Student: The target is SsrA-binding protein from Mycoplasmopsis agalactiae, and the binder is an 84-residue minibinder.
Target sequence: MKVISENRKGLYGYKIIEKHEAGISLLGWEVKSARAQTVNLTNSYIFFKKGELFLCNANFAKYMLLKVEEDRDRKLLMHKKEIIRLKNKLDRLSSTTIKPTKIYFNNKSKIKVEIALVQGMNRADKREDLKKRDNEKYMQKVKSNYL
Starting binder, our first reference: SYLSEEEIEELLEIADKKLAKAGIPEEIRQQALEAMRQMLEEAQEGYADPQDYAEPMRGMGLSEEQYLEIEALAYDLLAYMEQQ

The two are predicted to dock like this:
Amino acid sequence: MKVISENRKGLYGYKIIEKHEAGISLLGWEVKSARAQTVNLTNSYIFFKKGELFLCNANFAKYMLLKVEEDRDRKLLMHKKEIIRLKNKLDRLSSTTIKPTKIYFNNKSKIKVEIALVQGMNRADKREDLKKRDNEKYMQKVKSNYL
Amino acid sequence: SYLSEEEIEELLEIADKKLAKAGIPEEIRQQALEAMRQMLEEAQEGYADPQDYAEPMRGMGLSEEQYLEIEALAYDLLAYMEQQ
Repeated sequence: MKVISENRKGLYGYKIIEKHEAGISLLGWEVKSARAQTVNLTNSYIFFKKGELFLCNANFAKYMLLKVEEDRDRKLLMHKKEIIRLKNKLDRLSSTTIKPTKIYFNNKSKIKVEIALVQGMNRADKREDLKKRDNEKYMQKVKSNYL
Repeated sequence: SYLSEEEIEELLEIADKKLAKAGIPEEIRQQALEAMRQMLEEAQEGYADPQDYAEPMRGMGLSEEQYLEIEALAYDLLAYMEQQ
């Protein structure tokens, strides 16, 4: 396995629940960009559209003054059953989302994208905990000052 | 995504010209074009990985640059079909 790009910043504050390897639909120039390791996953995200998953806002560096969209949406290649299972988990589990983690050459030297089902530990758990503490303090202030 | 047999032939003619410009010998081009045809036919029924169809050409005395042109072209053909 040889990593092309990682999305470490996008995972800050999230707990990884599970990881999946997916293929990715690329144009020929994007394959050349991936083999040159000029891919950037910073600020990339996963979007559901019509039962498929897309890697969005991932930058593949162009070369030779190509007139192409470097940040175009790219379809992830996964079994339909896996996509449905992930969708069901997102609907069932609170504060979850799917994030791209890395793009790499796998054990067979194929270009793959790792995605992760993640849960917002810092946002959801921290917000709820702070909200509970703040609400208790706020209600005490309201009772003493206004009510 | 669906291509008629005529549309596939037109795409493969364009592909042959691109491979010829890359200096790829005719015998190797014909093998690559047949692999690409099989790739497009497989993709209409579901999913095809362009690398599976390009990889067999790697050991045919091609330069790395020539092999990459075959691989890139296979990806371009699949992407074109998916956009139709």
The structures are modelled and the outcomes computed from them, so every effect on binding here is a prediction, not a measurement.

Student: The first mutant carries two swaps, Q51→H/E71→I. In the reference, the binder's Q51, on helix 3, hydrogen-bonds through its side chain to the backbone of the target's S109 and I111 and rests on K110. The binder's E71, on helix 4, lies against V31 and pairs its charge with R35. What does the double swap do to the interaction with the target?

Tutor: Nothing notable; the interaction is predicted to hold at about the same strength, and the reference stays as it was. H51 still lies against S109 and K110, but its modelled hydrogen bonds are gone, and I71 has only slight contact with R35. The losses may be offset by something the contacts don't show. Because the swaps came together, neither can be called harmless by itself.

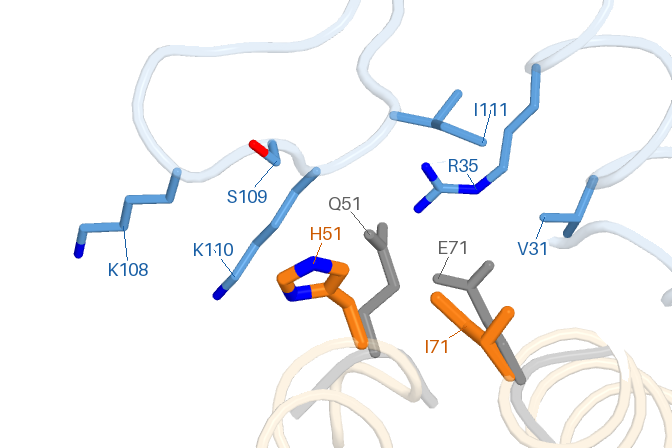
Q51→H/E71→I in close-up, with the old side chains gray, the new ones orange and the target's V31, R35, K108, S109, K110 and I111 blue. Throughout, dashed lines are the polar contacts of just the one model drawn; the text follows the consensus of the predictions, so the two can differ.

Student: Next is D52→E, also on helix 3. D52 forms a salt bridge with the target's K110, and glutamate keeps the negative charge on a longer side chain. Say we engineer it into the binder: gain, loss, or no real change in binding?

Tutor: Loss, and a plain one by prediction, so the reference is kept. The model can't place this mutant reliably against the target, so there are no new contacts to read. Since the charge is unchanged, the extra length is the likely culprit, though that is an inference.

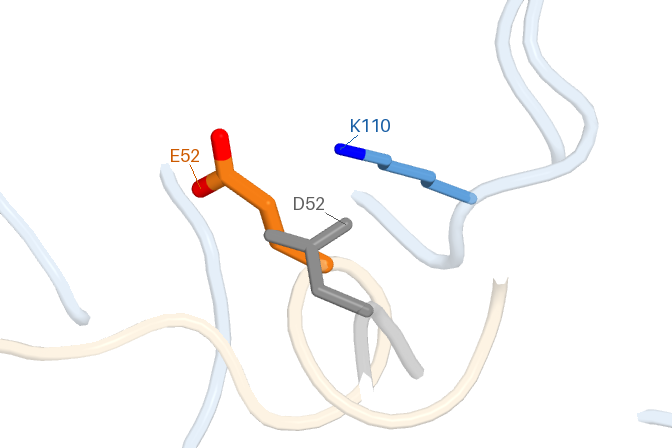
D52→E in close-up, with the target's K110.

Student: Now Y75→K. Y75 is on helix 4, and its ring lies against the target's L26 and V31. In the computational model, does lysine tighten or loosen the complex?

Tutor: It loosens the complex, by a large margin, and the reference doesn't change. No trustworthy placement comes out of the prediction. A likely reason is charge: lysine brings a positive group to a nonpolar patch on a target surface that already has many lysines and arginines.

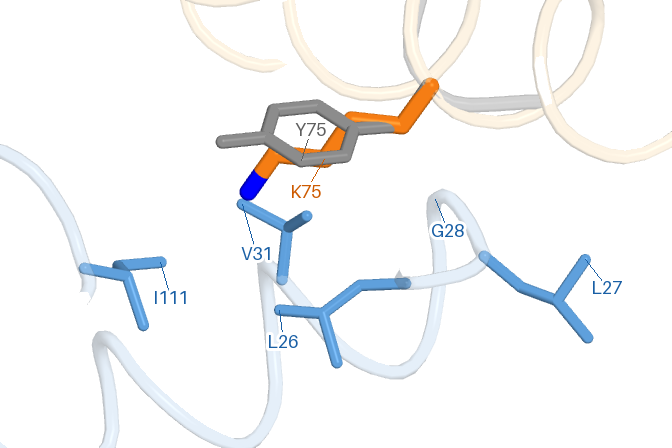
Y75→K in close-up, laid onto the earlier design's pose, with the target's L26, L27, G28, V31 and I111.

Student: Same position, but with a nonpolar side chain: Y75→L. The tyrosine it replaces touches L26 and V31, as before. True or false: compared with the reference, this swap changes binding to the target very little.

Tutor: False; binding is predicted to deteriorate, again by a large margin, and Y75 stays. The binder has no dependable modelled position here either. Leucine gives up the ring and the hydroxyl, but without contacts to compare, the cause remains open. A greasy side chain facing greasy neighbors is evidently not enough for a good prediction.

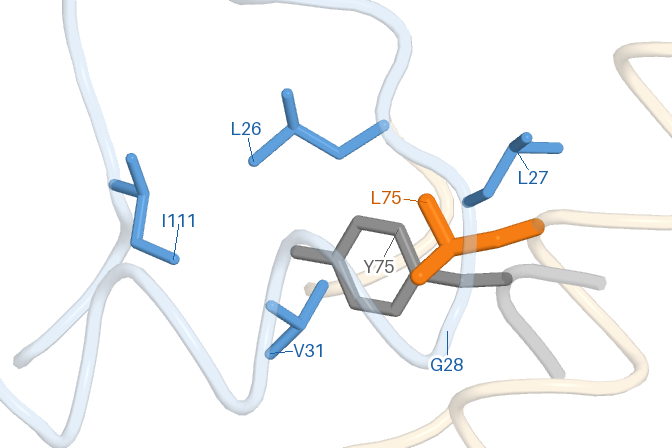
Y75→L in close-up, with the target's L26, L27, G28, V31 and I111.

Student: Back to position 71, this time alone: E71→W. The glutamate touches V31 and forms a salt bridge with R35. What does tryptophan do to the interaction?

Tutor: It loosens the interaction plainly, according to the model, so E71 remains in the reference. W71 does find partners, lying against the target's V31, R35 and F105. Nearby, the binder's E64 picks up a salt bridge with R35, and its L68 leans on R35 too. The likely cost is the direct charge pairing of E71, which the added contact area doesn't seem to repay.

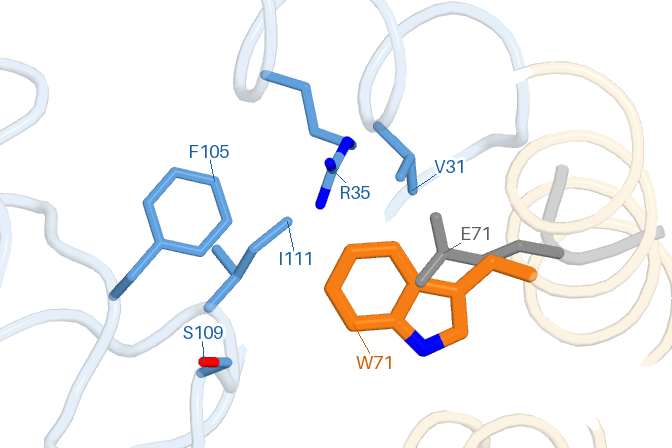
E71→W in close-up, with the target's V31, R35, F105, S109 and I111.

Student: The next mutant is D49→K. D49 sits in the loop just before helix 3, where it touches the target's K110 and forms a salt bridge with it. Gain, loss, or no real change?

Tutor: Loss, and a large one in the prediction; the reference is untouched. The swap reverses the charge, so a lysine now faces a lysine, and repulsion probably replaces attraction. The model offers no firm placement for the mutant, so that reason rests on charge alone.

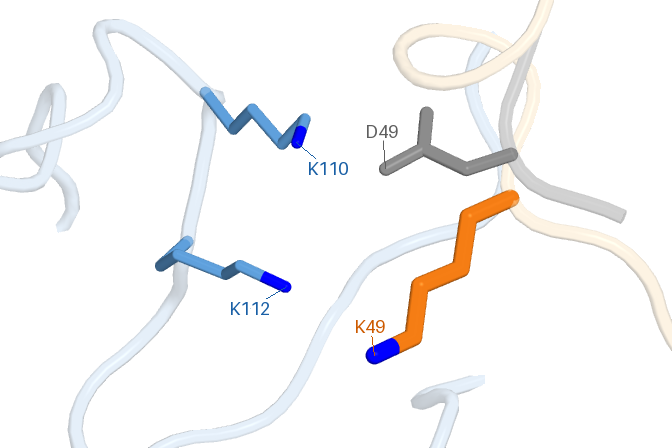
D49→K in close-up, with the target's K110 and K112.

Student: Now a position away from the interface: L77→V in the binder, not to be confused with the target's own L77. The binder's L77 is on helix 4 and has no steady contact with the target. Does valine tighten or loosen the modelled complex?

Tutor: It tightens the complex, plainly, so L77→V is carried forward and this mutant becomes the reference. V77 doesn't touch the target either. Elsewhere, the binder's L68 now lies against R35, while E71 loses its contact with V31. Those shifts don't clearly explain the gain. A slightly smaller side chain may suit the binder's own packing, but that is a guess.

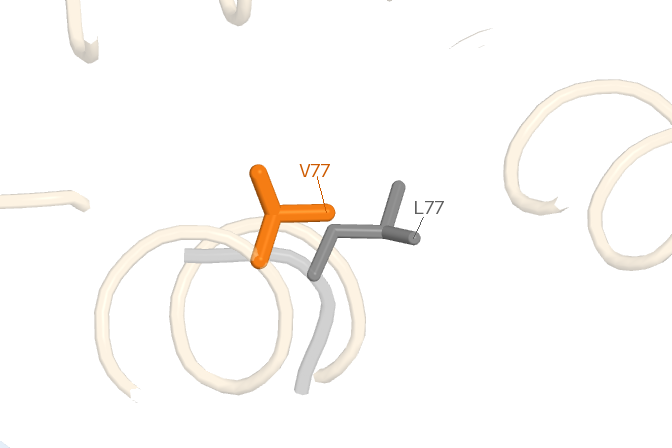
L77→V in close-up, where no target residue is close enough to be drawn.

Student: Position 75 again, on the new reference: Y75→N. The tyrosine still lies against L26 and V31, and asparagine is smaller and polar without being charged. True or false: binding changes very little.

Tutor: False; binding is predicted to improve, and by a large margin. Y75→N joins L77→V in the reference. N75 still touches L26 and V31. Around it, Q51 gains a hydrogen bond to R35, L68 rests on K32 and E71 is back against V31, while E82 loses its hydrogen bond to S25. Probably a compact, uncharged polar group fits here and lets its neighbors settle closer; leucine is of similar size but lacks that polarity.

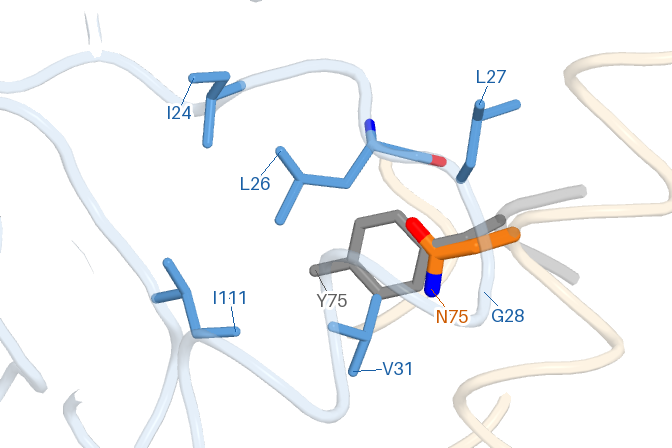
Y75→N in close-up, with the target's I24, L26, L27, G28, V31 and I111.

Student: Then E71→D. E71 on helix 4 touches V31 and pairs with R35, and aspartate has the same charge on a shorter side chain. What does it do to the interaction?

Tutor: It loosens the interaction plainly in the model, and E71 is kept. D71 only grazes V31 and R35, and the salt bridge is gone. E82 does regain its hydrogen bond to S25, but that doesn't make up the difference. The likely reason is reach: the charge is right, but the side chain is too short.

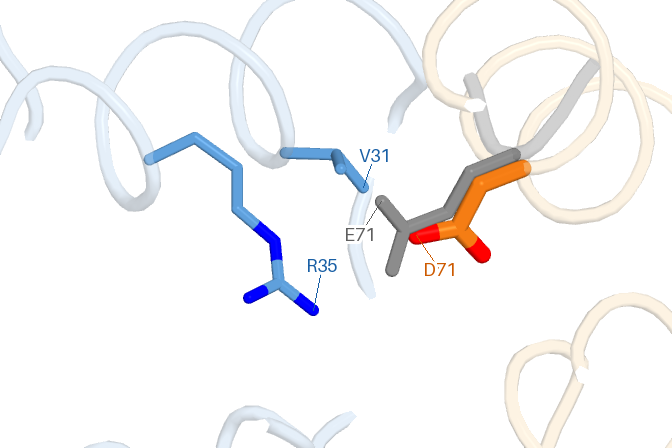
E71→D in close-up, with the target's V31 and R35.

Student: Another pair, both on helix 4: L73→V/E82→L. The binder's L73 has no steady contact with the target, and E82 now forms a salt bridge with K75. Gain, loss, or no real change?

Tutor: Gain, a plain one by prediction, and both swaps go into the reference. V73 still makes no steady contact. L82 has light contact with the target's S25, K75 and L77, and the binder's L78 now lies against that L77. R58 also no longer sits near R35, which removes a meeting of like charges. Perhaps the added nonpolar contact outweighs the lost salt bridge, but the swaps were made together, so the credit can't be divided.

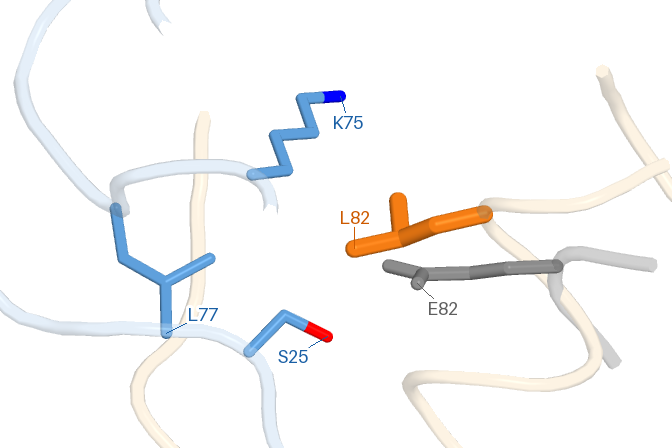
E82→L, from the L73→V/E82→L mutant, in close-up, with the target's S25, K75 and L77.

Student: Position 75 once more, now N75→M. In the present reference, N75 rests on V31. Does methionine tighten or loosen the complex?

Tutor: It loosens the complex plainly, as modelled, so N75 stays. M75 touches both L26 and V31, and nearby the binder's A79 reaches L27 and L82 reaches K75. But Q51 loses its hydrogen bond to R35, L68 its contact with K32, and E69 its salt bridge with K32. The longer, nonpolar side chain probably gains local contact at its neighbors' expense.

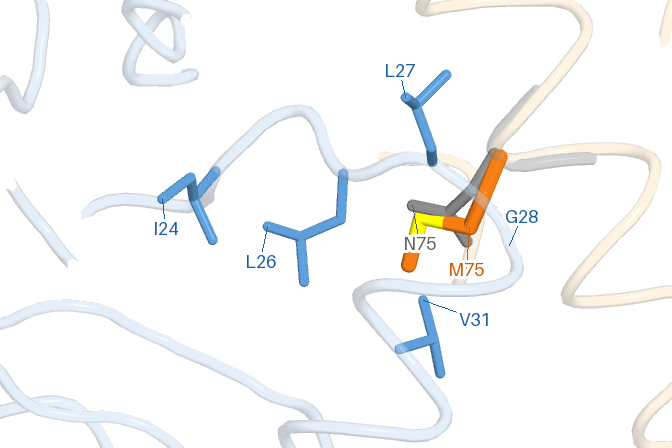
N75→M in close-up, with the target's I24, L26, L27, G28 and V31.

Student: One position along helix 4 is D76, whose side chain hydrogen-bonds to the backbone of the target's G28. The swap is D76→R. True or false: binding changes very little.

Tutor: False; binding is predicted to deteriorate by a large margin, and the reference holds. The model has no convincing placement for this mutant. Arginine is much larger and reverses the charge, so it probably can't replace aspartate beside G28, and it adds positive charge against a basic target.

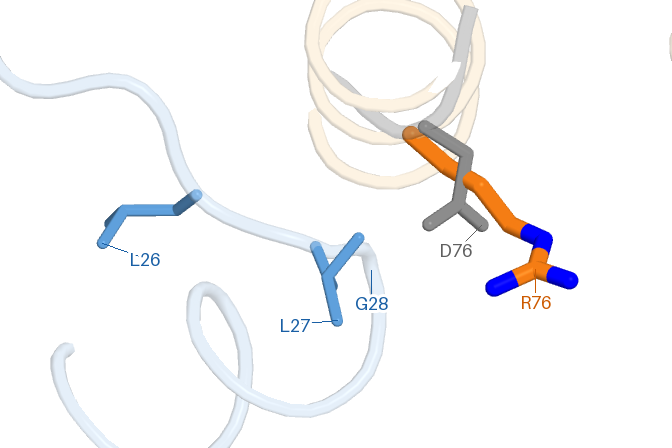
D76→R in close-up, with the target's L26, L27 and G28.

Student: What if the original tyrosine returns, as N75→Y, now that the rest of the reference has changed? N75 touches V31. What does the swap do to the interaction?

Tutor: It loosens the interaction plainly, the model says, so asparagine is kept. Y75 lies against L26 and V31 again, yet Q51 loses its hydrogen bond to R35, L68 lets go of K32 and E71 of V31. Much of what appeared when asparagine came in disappears when it leaves. Tyrosine's bulk is the likely reason.

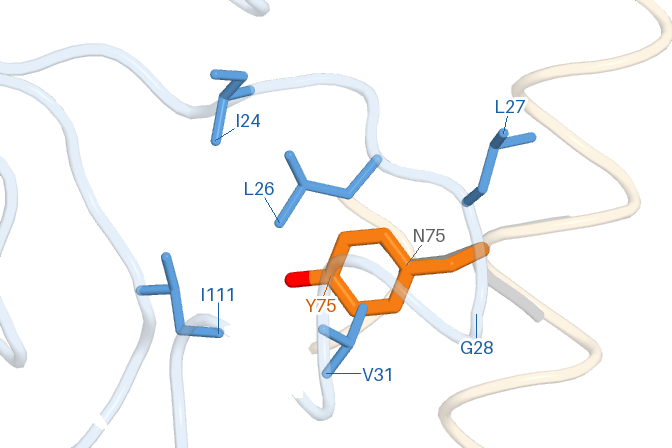
N75→Y in close-up, with the target's I24, L26, L27, G28, V31 and I111.

Student: Now Q51→K on helix 3. Q51 hydrogen-bonds to R35 and to the backbone of I111, and it lies against K110 and I111. Gain, loss, or no real change?

Tutor: Loss, a large one by prediction, and Q51 remains. No reliable placement emerges for the mutant. Lysine puts a positive charge where the neighbors include R35 and K110, so repulsion is the probable cause.

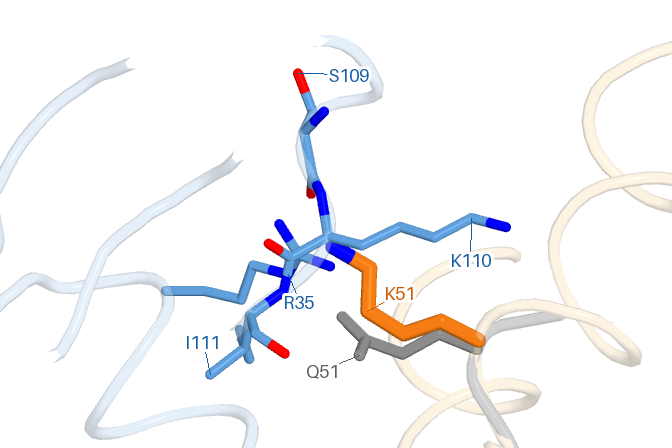
Q51→K in close-up, laid onto the earlier design's pose, with the target's R35, S109, K110 and I111.

Student: Over to the loop before helix 3, for Y47→A. Y47 lies against the target's L77, M78 and H79. Does alanine tighten or loosen the complex?

Tutor: It loosens the complex, by a large margin in the model, so Y47 is kept. A47 still meets L77 and M78 but no longer H79. The likely reason is size: alanine has no ring with which to cover this patch.

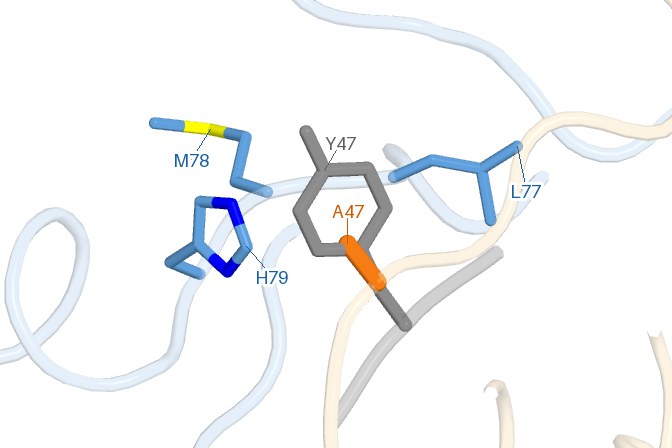
Y47→A in close-up, with the target's L77, M78 and H79.

Student: Next, V77→F on helix 4, at the binder position that has no steady contact with the target. True or false: binding changes very little.

Tutor: False; binding is predicted to deteriorate plainly, and V77 stays. F77 makes no steady contact with the target either, so the interface doesn't explain the loss. A bulky ring may disturb the binder's own packing, which would agree with valine doing better than leucine here.

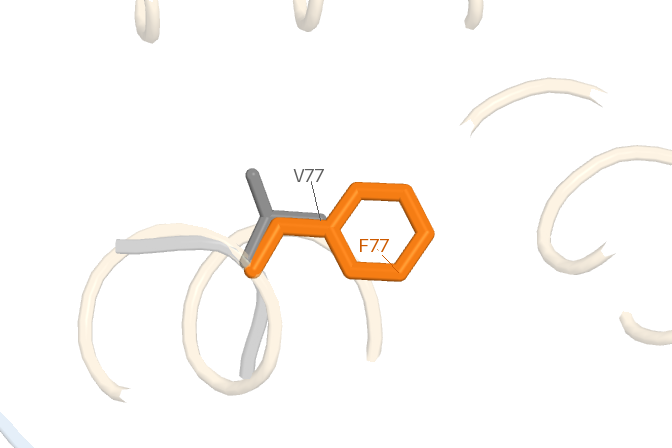
V77→F in close-up, where no target residue is close enough to be drawn.

Student: Then A48→V, in the loop between Y47 and D49. A48 has only slight contact with the target's L77. What does the swap do to the interaction?

Tutor: It loosens the interaction by a large margin, on the model's reckoning, and A48 is kept. V48 touches the target's L77 just as lightly. The changes appear on helix 4, where L68 loses K32 and L78 loses L77. Valine's extra bulk may shift the loop, but these contacts don't fully account for so large a drop.

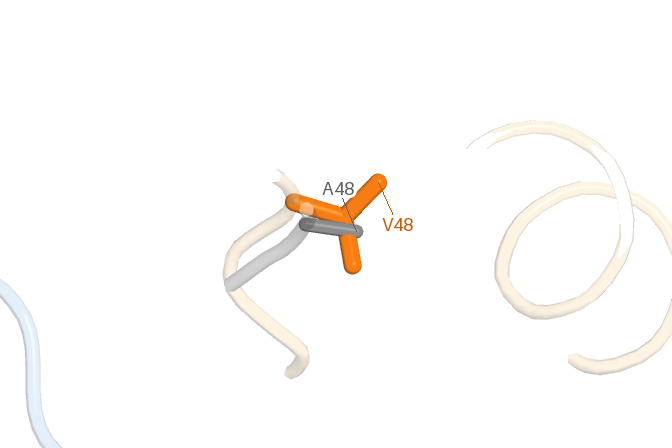
A48→V in close-up, where no target residue is close enough to be drawn.

Student: Position 52 again, now D52→Y. D52 has its salt bridge with the target's K110. Gain, loss, or no real change?

Tutor: Loss, and a large one as predicted, so D52 stays. Y52 lies against K110, but the salt bridge is gone, and L68 loses R35 while L78 loses the target's L77. Contact with the lysine probably can't stand in for an opposite charge.

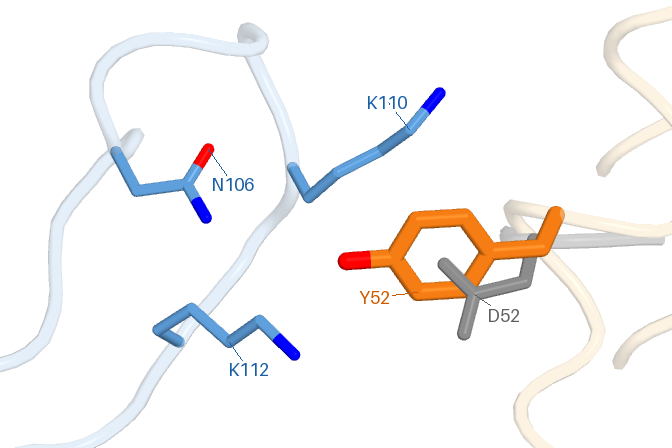
D52→Y in close-up, with the target's N106, K110 and K112.

Student: And E55→L, further along helix 3? E55 also forms a salt bridge with K110. Does leucine tighten or loosen the complex?

Tutor: It loosens the complex, again by a large margin in the prediction, and the reference stands. L55 only skims K108 and K110. An uncharged side chain can't pair with lysine, which is the likely reason.

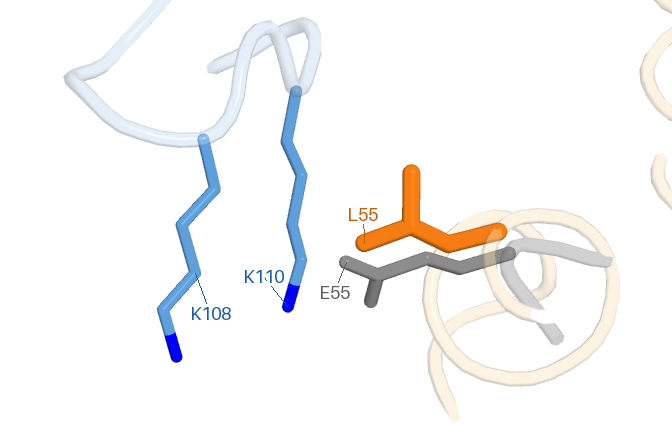
E55→L in close-up, with the target's K108 and K110.

Student: So which design ends up as the overall best?

Tutor: The one that combines Y75→N, L77→V, L73→V and E82→L. It is predicted to bind far more strongly than the starting design, with a confidently modelled interface.
Final binder: SYLSEEEIEELLEIADKKLAKAGIPEEIRQQALEAMRQMLEEAQEGYADPQDYAEPMRGMGLSEEQYLEIEAVANDVLAYMLQQ

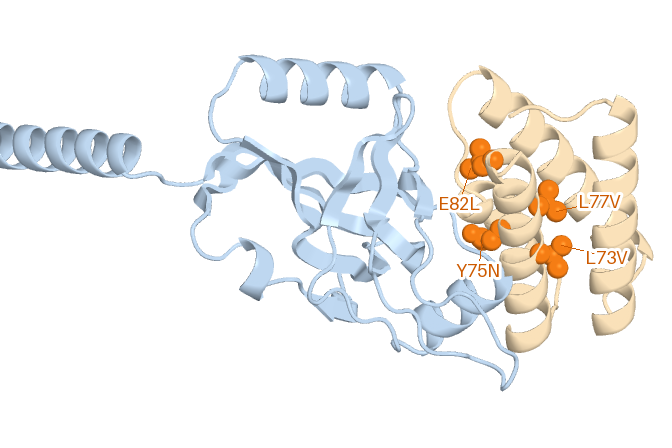
The whole final complex, with the target pale blue, the binder pale orange and the side chains that differ from the start shown as orange spheres.

Student: What, then, does this target want from a binder?

Tutor: Above all, the predictions favor negative charge facing its lysines and arginines. On the binder, D49, D52 and E55 answer K110 and K112, while E69 and E71 answer K32 and R35. Length matters as well as charge: at 52 aspartate is favored over glutamate, and at 71 glutamate over aspartate. Isoleucine at 71 cost nothing visible, but only alongside Q51→H, so that position keeps some doubt.

Between the charges, the predictions favor close-fitting polar groups. Q51 reaches R35 and I111, D76 holds the backbone of G28, and position 75 does best with small, uncharged asparagine beside V31; lysine, leucine, methionine and tyrosine all fare worse there. Y47 should keep its broad ring over L77, M78 and H79, next to a small A48. L68 and L78 add nonpolar contact, though neither was varied.

Position 77 favors valine over leucine or phenylalanine without touching the target, so residues behind the interface matter too. Leucine at 82 looks helpful, but it was only tried together with L73→V.

What to avoid, on these predictions, is new positive charge at 49, 51, 75 or 76, loss of the acids facing K110, and extra bulk at 48, 75 or 77. A new contact alone is a poor guide: tryptophan at 71 and methionine at 75 both gained some, and both are predicted to bind less well.